Mutating a nanobody against the iron-binding protein IscA

The target is the iron-binding protein IscA: MAISLTEAAAERVRTYLDARGKGVGLRVGVRKTGCNGFAYVVNYADEIEDGDVVFEQRGVKVVVDRTSLELIDGTEVDFVKEGLNEAFRFRNPNVTGECGCGESFSV

The starting nanobody, numbered sequentially along its chain, is: QVQLVESGGGLVQAGGSLRLSCAASGFTSSIDSMAWFRRAPGKEREFVAAIRWSDGSPFYTDSVKGRFTISRDHAKNTVSLQMNSLRPEDTAVYYCAAIAYDSETYQIAMYWGQGTRVTVSA

Folding the sequences together gives this model.
């Protein structure tokens, strides 16, 4: 199983890496939230650490620690623009519900 | 509300210089980096230069190395681009960008200014 990127997401990662001037790829993970669920955490990956799994999609590396991967394996990462807002969007086939606040998911 | 306001664009003859500035405000978390991108007529937006906010490390696209210098004023949240030895191919709208972590979405986010036009005449 793997994490996939749309072309829009891959292009955005390349723009981020250019603007930072370093980094090996995109880091995607999860953290627990106050809604008894999980939220996606998106940041740069400057280095690959112990416990990381790397997926290469459309010329971009996606780095996920093994614990987070158990929750998000099979997720497609997209990038969308809605007016002035731009954000990564996630389609995770393992999601069983979302928190009422809309910021969290459960599996 | 995050705002990025560019200034310093204009018309200049080839071989001349311009200094662009961009002031950042409204960030709720520390800025990770700031950058300049440009879009020439009929072309896609391309990277020009970036500066890491924590230590001031600069990064440049090859075509501007030695001619452009990016700098930051950490206290004023301002990034500048000193553009020397300008060429007609540097003609573009220059956009300021900032990267910061958005704690509400748990994502790194990129914010853009509206751009400032630079025209370099032969």
């Amino acid at each position: 199983m793997a994490i996939s990127l749309t072309e829009a997401a891959a292009e955005r990662v390349r723009t981020y890496l250019d603007a930072r001037g370093k980094g090996v790829g995109l880091r995607v993970g999860v953290r627990k939230t106050g809604c008894n669920g999980f939220a996606y955490v998106v940041n740069y990956a400057d280095e690959i650490e112990d416990g990381d799994v790397v997926f290469e999609q459309r010329g971009v590396k996606v780095v996920v620690d093994r614990t987070s991967l158990e929750l998000i394996d099979g997720t497609e990462v997209d990038f969308v623009k809605e007016g002035l807002n731009e954000a990564f969007r996630f389609r995770n086939p393992n999601v069983t519900g979302e928190c009422g606040c809309g910021e969290s998911f459960s599996v | 509300q995050v705002q990025l306001v560019e200034s310093g664009g204009g018309l200049v003859q080839a071989g001349g210089s311009l200094r662009l500035s961009c002031a950042a405000s409204g960030f709720t978390s520390s800025i990770d980096s700031m950058a300049w991108f440009r879009r020439a007529p009929g072309k896609e937006r391309e990277f020009v230069a970036a500066i890491r906010w924590s230590d001031g490390s600069p990064f440049y696209t090859d075509s501007v190395k030695g001619r452009f210098t990016i700098s930051r004023d950490h206290a004023k949240n301002t990034v500048s681009l000193q553009m020397n030895s300008l060429r007609p191919e540097d003609t573009a709208v220059y956009y300021c960008a900032a990267i910061a972590y958005d704690s509400e979405t748990y994502q790194i986010a990129m914010y853009w200014g509206q751009g400032t036009r630079v025209t370099v005449s032969a």

All structures and binding outcomes described here are computed predictions, and none has been measured.

The first mutant carries Ile108Met in CDR3, and it likely ranks below the starting nanobody as a binder. Neither version can be placed reliably on the target, so contacts cannot explain the difference. The starting design remains the current lead.

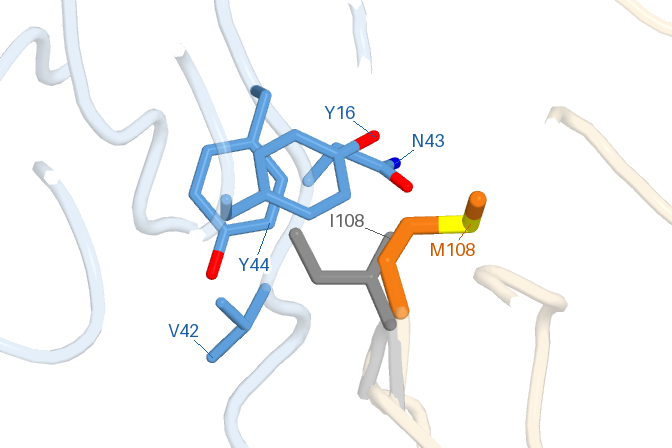
Ile108Met with target Tyr16, Val42, Asn43 and Tyr44, showing the old side chain in gray, the new one in orange and target residues in blue. Each close-up shows one of several predicted models, with close polar atoms joined by dashes; the description keeps to bonds found in a majority of the models.

Introduced into CDR2, Ala50Val lowers the predicted affinity. Valine adds branched bulk, but the binding mode is still uncertain and offers no structural explanation. Alanine stays.

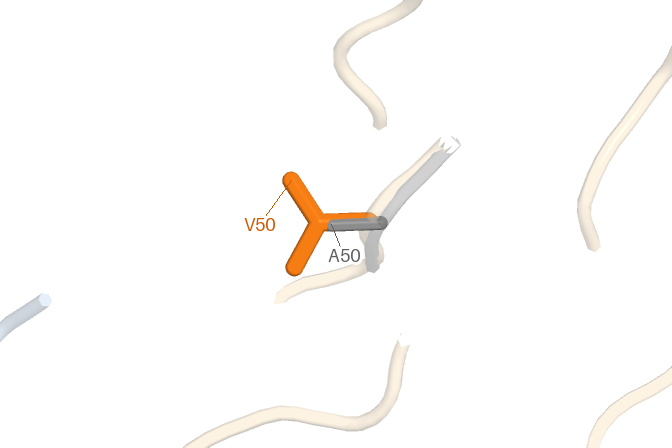
Ala50Val, with the old binder laid onto the new pose and no target residue near enough to draw.

The expected effect of pairing Phe59Val in CDR2 with Gln107Ser in CDR3 is detrimental. Both side chains shrink, and with no dependable model of the complex, neither can be singled out. The pair is dropped.

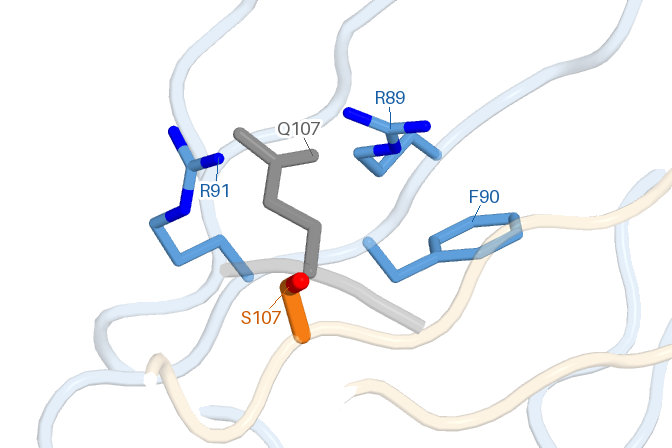
Gln107Ser with target Arg89, Phe90 and Arg91, the old binder laid onto the new pose.

With Ala50Tyr, the nanobody likely binds less well than the current lead. Its placement again remains unresolved. Since valine also ranks below alanine, position 50 may have little room to spare, and alanine is kept.

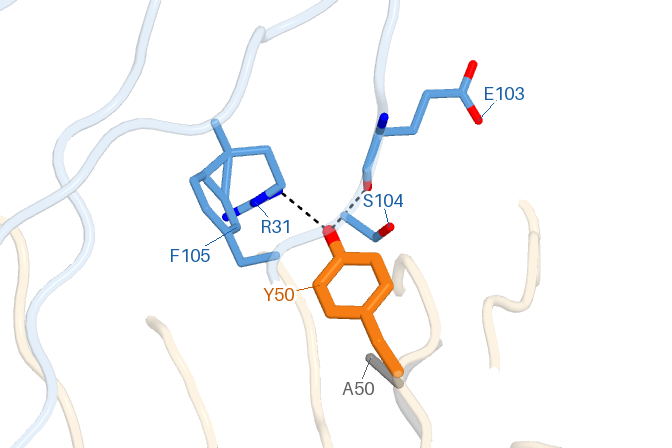
Ala50Tyr with target Arg31, Glu103, Ser104 and Phe105, the old binder laid onto the new pose.

Back in CDR3, Ile108Val leaves the predicted affinity about the same. A defined binding mode does emerge: Val108 rests against target Tyr16, Asn43 and Tyr44, while its backbone hydrogen bonds to Tyr16 and to the backbone of target Val42. Plausible contacts alone do not make a better design, and the current lead is unchanged.

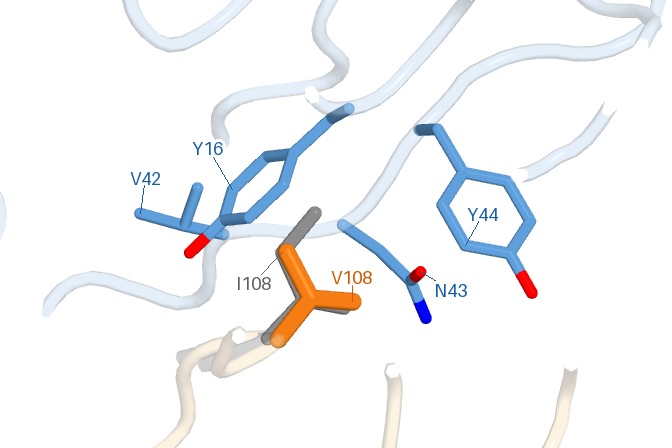
Ile108Val with target Tyr16, Val42, Asn43 and Tyr44.

The computed effect of Ile108Pro on affinity is beneficial. Where isoleucine gives no reliable placement, proline sits against target Tyr16, Val42 and Tyr44, and its backbone accepts a hydrogen bond from Tyr16. Proline rings pair well with aromatic faces and also restrict the backbone. Because valine reaches much the same patch without a gain, stiffening of CDR3 may be the difference. This mutant becomes the current lead.

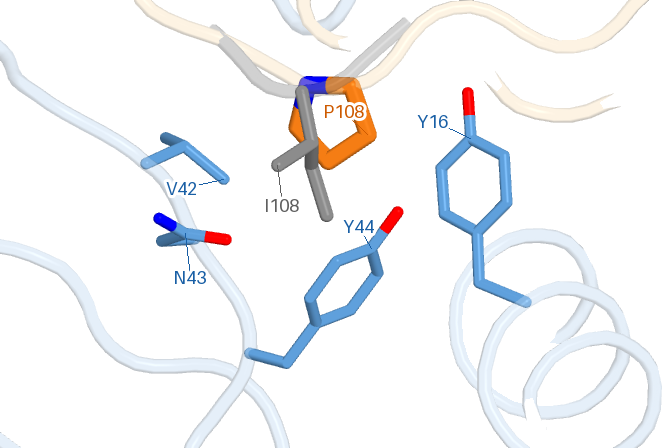
Ile108Pro with target Tyr16, Val42, Asn43 and Tyr44.

With Asp32Trp in CDR1, the binder likely ranks far below the current lead. Asp32 only grazes target Arg20 and Tyr44, yet with tryptophan the complex is no longer modelled reliably. The large ring may not fit, or a negative charge near the arginine may matter. Aspartate stays.

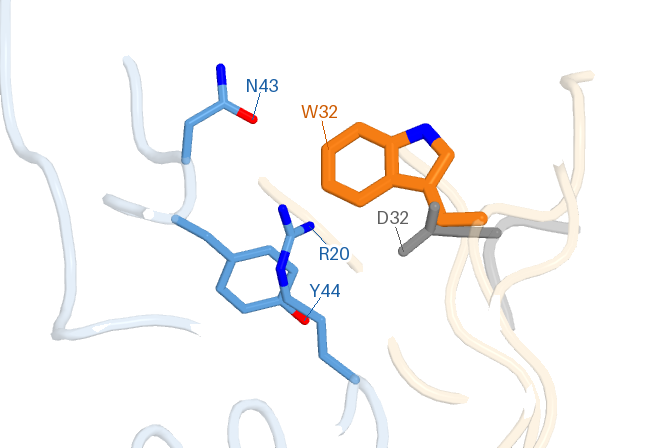
Asp32Trp with target Arg20, Asn43 and Tyr44.

Introduced together, Asp32Thr and Phe59Tyr compromise the predicted affinity. Thr32 gives up aspartate's light contact with target Arg20 and Tyr44, while Tyr59 lies against target Gly21 just as phenylalanine does. Binder Arg52 also loses its contact with target Lys22. Removing the acid is a possible cause, though the two mutations cannot be separated, and neither is kept.

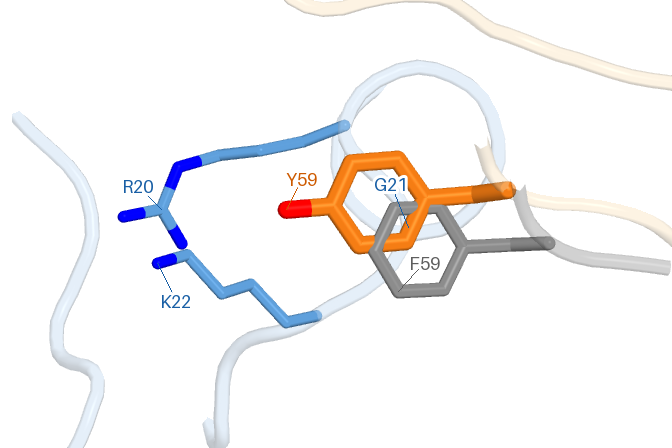
Phe59Tyr with target Arg20, Gly21 and Lys22.

The expected effect of Met110Trp in CDR3 is unfavorable. Met110 lies against Thr15 and Tyr16 of the target helix, with a backbone hydrogen bond to Tyr16. Tryptophan also reaches target Arg12 but loses that bond. Binder Ser33, Ala35 and Ile99 lose contacts with target Ala19, although binder Phe47 and Tyr106 pick up target Ala19 and Ala39, respectively. The larger ring seems to shift how the helix is seated, and methionine is retained.

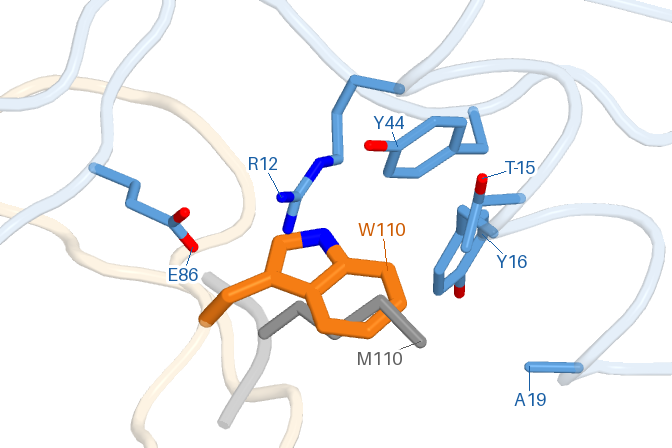
Met110Trp with target Arg12, Thr15, Tyr16, Ala19, Tyr44 and Glu86.

With Gln107Asn, the nanobody likely falls far below the current lead as a binder. Gln107 fits against target Val42, Ala87 and Phe88 and hydrogen bonds to the Phe88 backbone, whereas the mutant has no trustworthy placement. Asparagine keeps the amide but is one methylene shorter, which suggests that reach matters. The mutation is discarded.

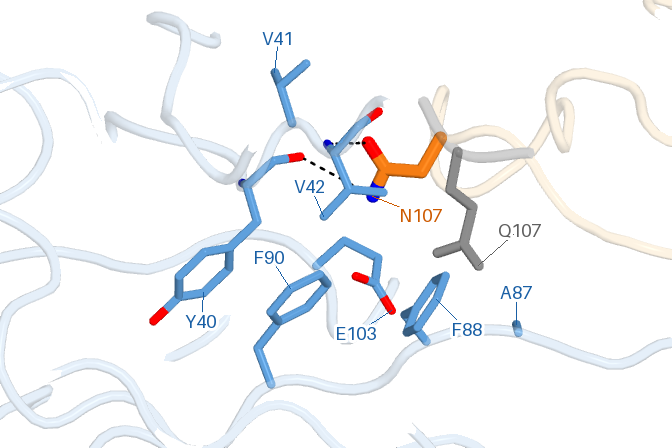
Gln107Asn with target residues including Val42, Ala87, Phe88 and Phe90.

At the same position, Gln107Val sharply reduces the predicted affinity. The binding mode again becomes uncertain. Valine is short and has no polar group to offer the backbone of target Phe88, so it probably cannot anchor the loop as glutamine does. Glutamine stays.

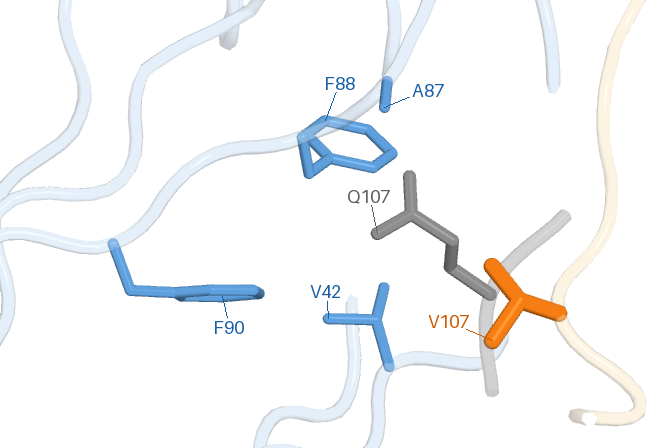
Gln107Val laid onto the earlier design's pose, with target Val42, Ala87, Phe88 and Phe90.

The modelled effect of combining Asp55Ser in CDR2 with Ala109Gly in CDR3 is beneficial. Position 55 makes no lasting target contact in either form, and glycine gives up alanine's slight touch on target Tyr16. The new contacts appear elsewhere: binder Arg52 now leans on target Arg20 and hydrogen bonds to its backbone, despite bringing like charges together. Removing a nearby acid may free Arg52, or glycine may let CDR3 settle, but neither mutation is tested alone. Both are carried into the current lead.

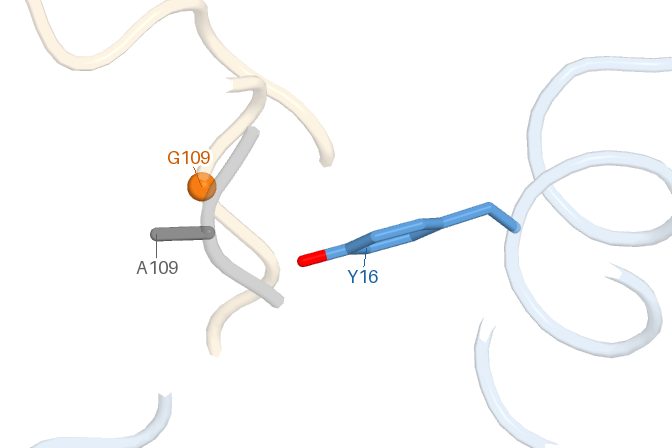
Ala109Gly with target Tyr16.

With Gln107Ile, the binder likely ranks far behind this lead. Glutamine's fit against target Val42, Ala87 and Phe88 gives way to an unresolved complex. A larger hydrophobic group than valine apparently still cannot replace the hydrogen bond to the target strand, and the mutation is dropped.

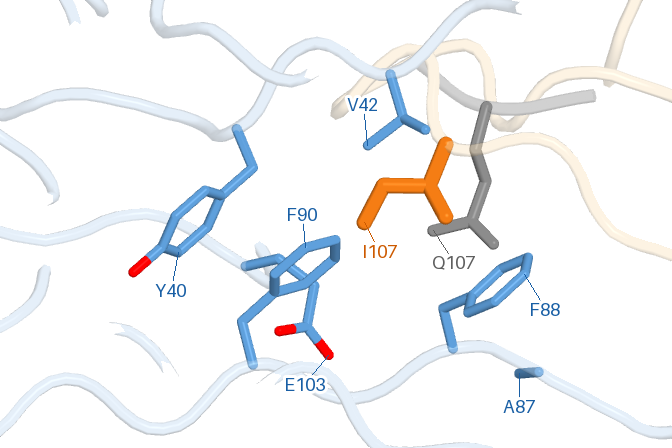
Gln107Ile with target residues including Val42, Ala87, Phe88 and Phe90.

Introduced into CDR3, Tyr101Trp greatly improves the predicted affinity. Tyr101 touches target Asn43, while tryptophan has no consistent partner on the target. Binder Thr105 gains contact with target Ala87. Meanwhile, target Arg20 loses its salt bridge to binder Asp32 and its packing with binder Arg52, and binder Tyr106 leaves target Arg31. These contacts do not explain so large a gain, though tryptophan might support the loop's shape from within. This mutant becomes the current lead.

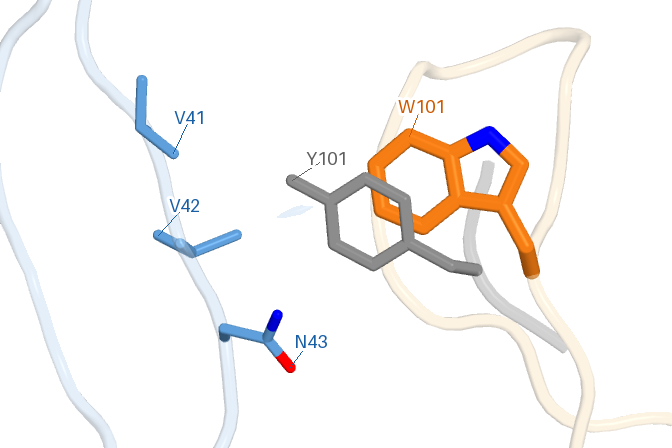
Tyr101Trp with target Val41, Val42 and Asn43.

The expected effect of Ala50Thr together with Phe59Trp is strongly detrimental. Thr50 keeps alanine's contact with target Ala19 and adds a hydrogen bond to its backbone, but Trp59 loses phenylalanine's hold on target Gly21. At target Arg20, the salt bridge from binder Asp32 returns, while packing by binder Ser33 and the hydrogen bond from binder Arg52 disappear. Extra bulk at either position may displace the end of the helix. Neither mutation is kept.

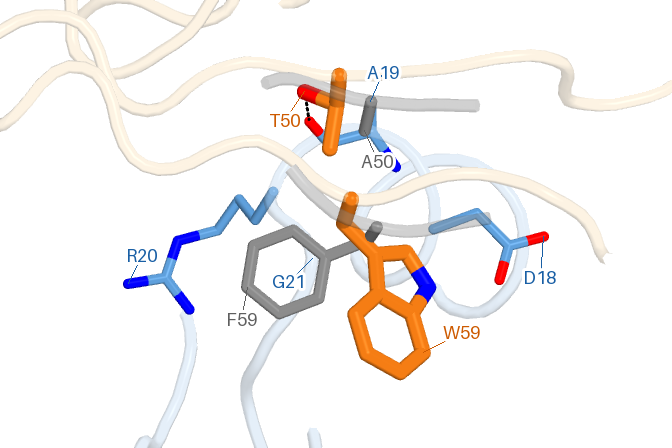
Ala50Thr and Phe59Trp with target Asp18, Ala19, Arg20 and Gly21.

With Ala50Leu and the CDR3 mutation Ile99Val, the nanobody likely binds far less well than the current lead. Position 50 moves from target Ala19 to Arg20 and Gly21, and binder Phe59 loses Gly21. Val99 still meets target Tyr16 and Ala19 but, unlike isoleucine, misses Arg20. Binder Asp32 regains its salt bridge to that arginine, and binder Met110 reaches target Ala19, evidently without compensating. Crowding at 50, a gap at 99, or both could be responsible, and the pair is set aside.

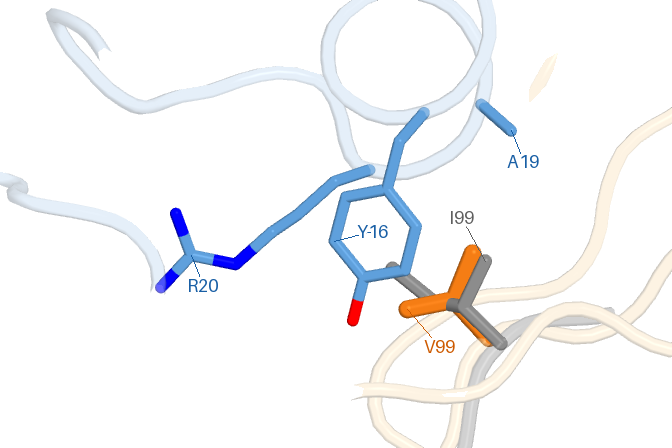
Ile99Val with target Tyr16, Ala19 and Arg20.

Combined with Gln107Phe, Ala50Leu gives a predicted affinity that is severely compromised. In the current lead, Ala50 meets target Ala19 and Gln107 bonds to the backbone of target Phe88, but this mutant cannot be placed with confidence. Earlier mutants cast suspicion on both changes, and neither is adopted.

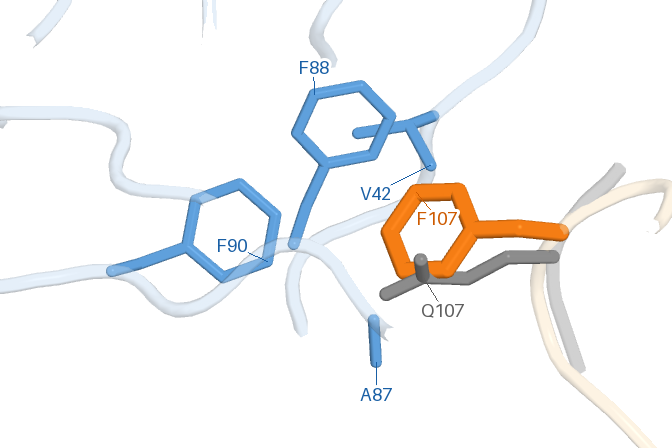
Gln107Phe laid onto the earlier design's pose, with target Val42, Ala87, Phe88 and Phe90.

The computed effect of Ala100His in CDR3 is strongly unfavorable. Alanine brushes target Tyr16, while histidine finds no stable contact. Binder Ile99 loses target Arg20, binder Thr105 loses target Ala87, and binder Arg52 trades its hydrogen bond to Arg20 for packing. Binder Trp101 now reaches target Val42 and the Asp32 salt bridge returns. Such scattered changes suggest that histidine reshapes the loop, and alanine stays.

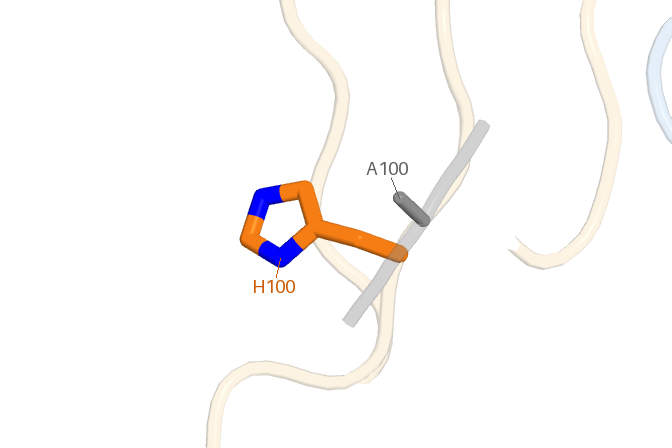
Ala100His, with no target residue near enough to draw.

The best design overall carries Asp55Ser, Tyr101Trp, Ile108Pro and Ala109Gly. It has a confidently modelled interface and is predicted to bind far better than the starting nanobody. Its sequence is: QVQLVESGGGLVQAGGSLRLSCAASGFTSSIDSMAWFRRAPGKEREFVAAIRWSSGSPFYTDSVKGRFTISRDHAKNTVSLQMNSLRPEDTAVYYCAAIAWDSETYQPGMYWGQGTRVTVSA

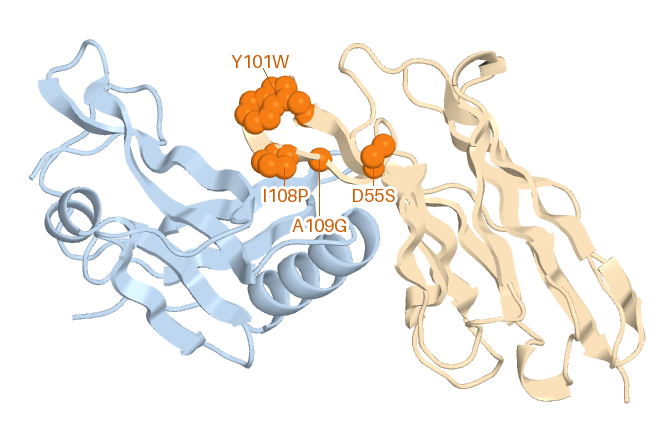
The whole final complex, with the target in pale blue, the binder in pale orange and the side chains that differ from the start as orange spheres.

The predictions favor a binder that cradles the IscA helix from Thr15 to Arg20 and extends CDR3 onto the neighboring strands. Small binder residues, Ser33, Ala35 and Ala50, surround target Ala19. Hydrophobic Ile99 and Met110 cover target Tyr16, and the framework aromatics Phe37, Phe47 and Trp112 line the helix around target Thr15 and Asp18. At the helix end, binder Ser33 and Arg52 hydrogen bond to the target backbone, and binder Phe59 rests on target Gly21.

Within CDR3, the models favor glutamine at 107, whose amide reaches the backbone of target Phe88, and proline at 108, against target Tyr16, Val42, Asn43 and Tyr44. They also favor tryptophan at 101 and the pairing of Ser55 with Gly109, probably for indirect reasons, since none of these steadily touches the target.

The predictions argue against shortening binder Gln107 or making it hydrophobic, enlarging Ala50, and putting histidine at 100 or tryptophan at 32 or 110. Replacements of Phe59 also rank lower, though always alongside another mutation. Finally, an attractive contact is a poor guide by itself: the salt bridge from binder Asp32 to target Arg20 is absent from the best design and present in several mutants predicted to bind far more weakly.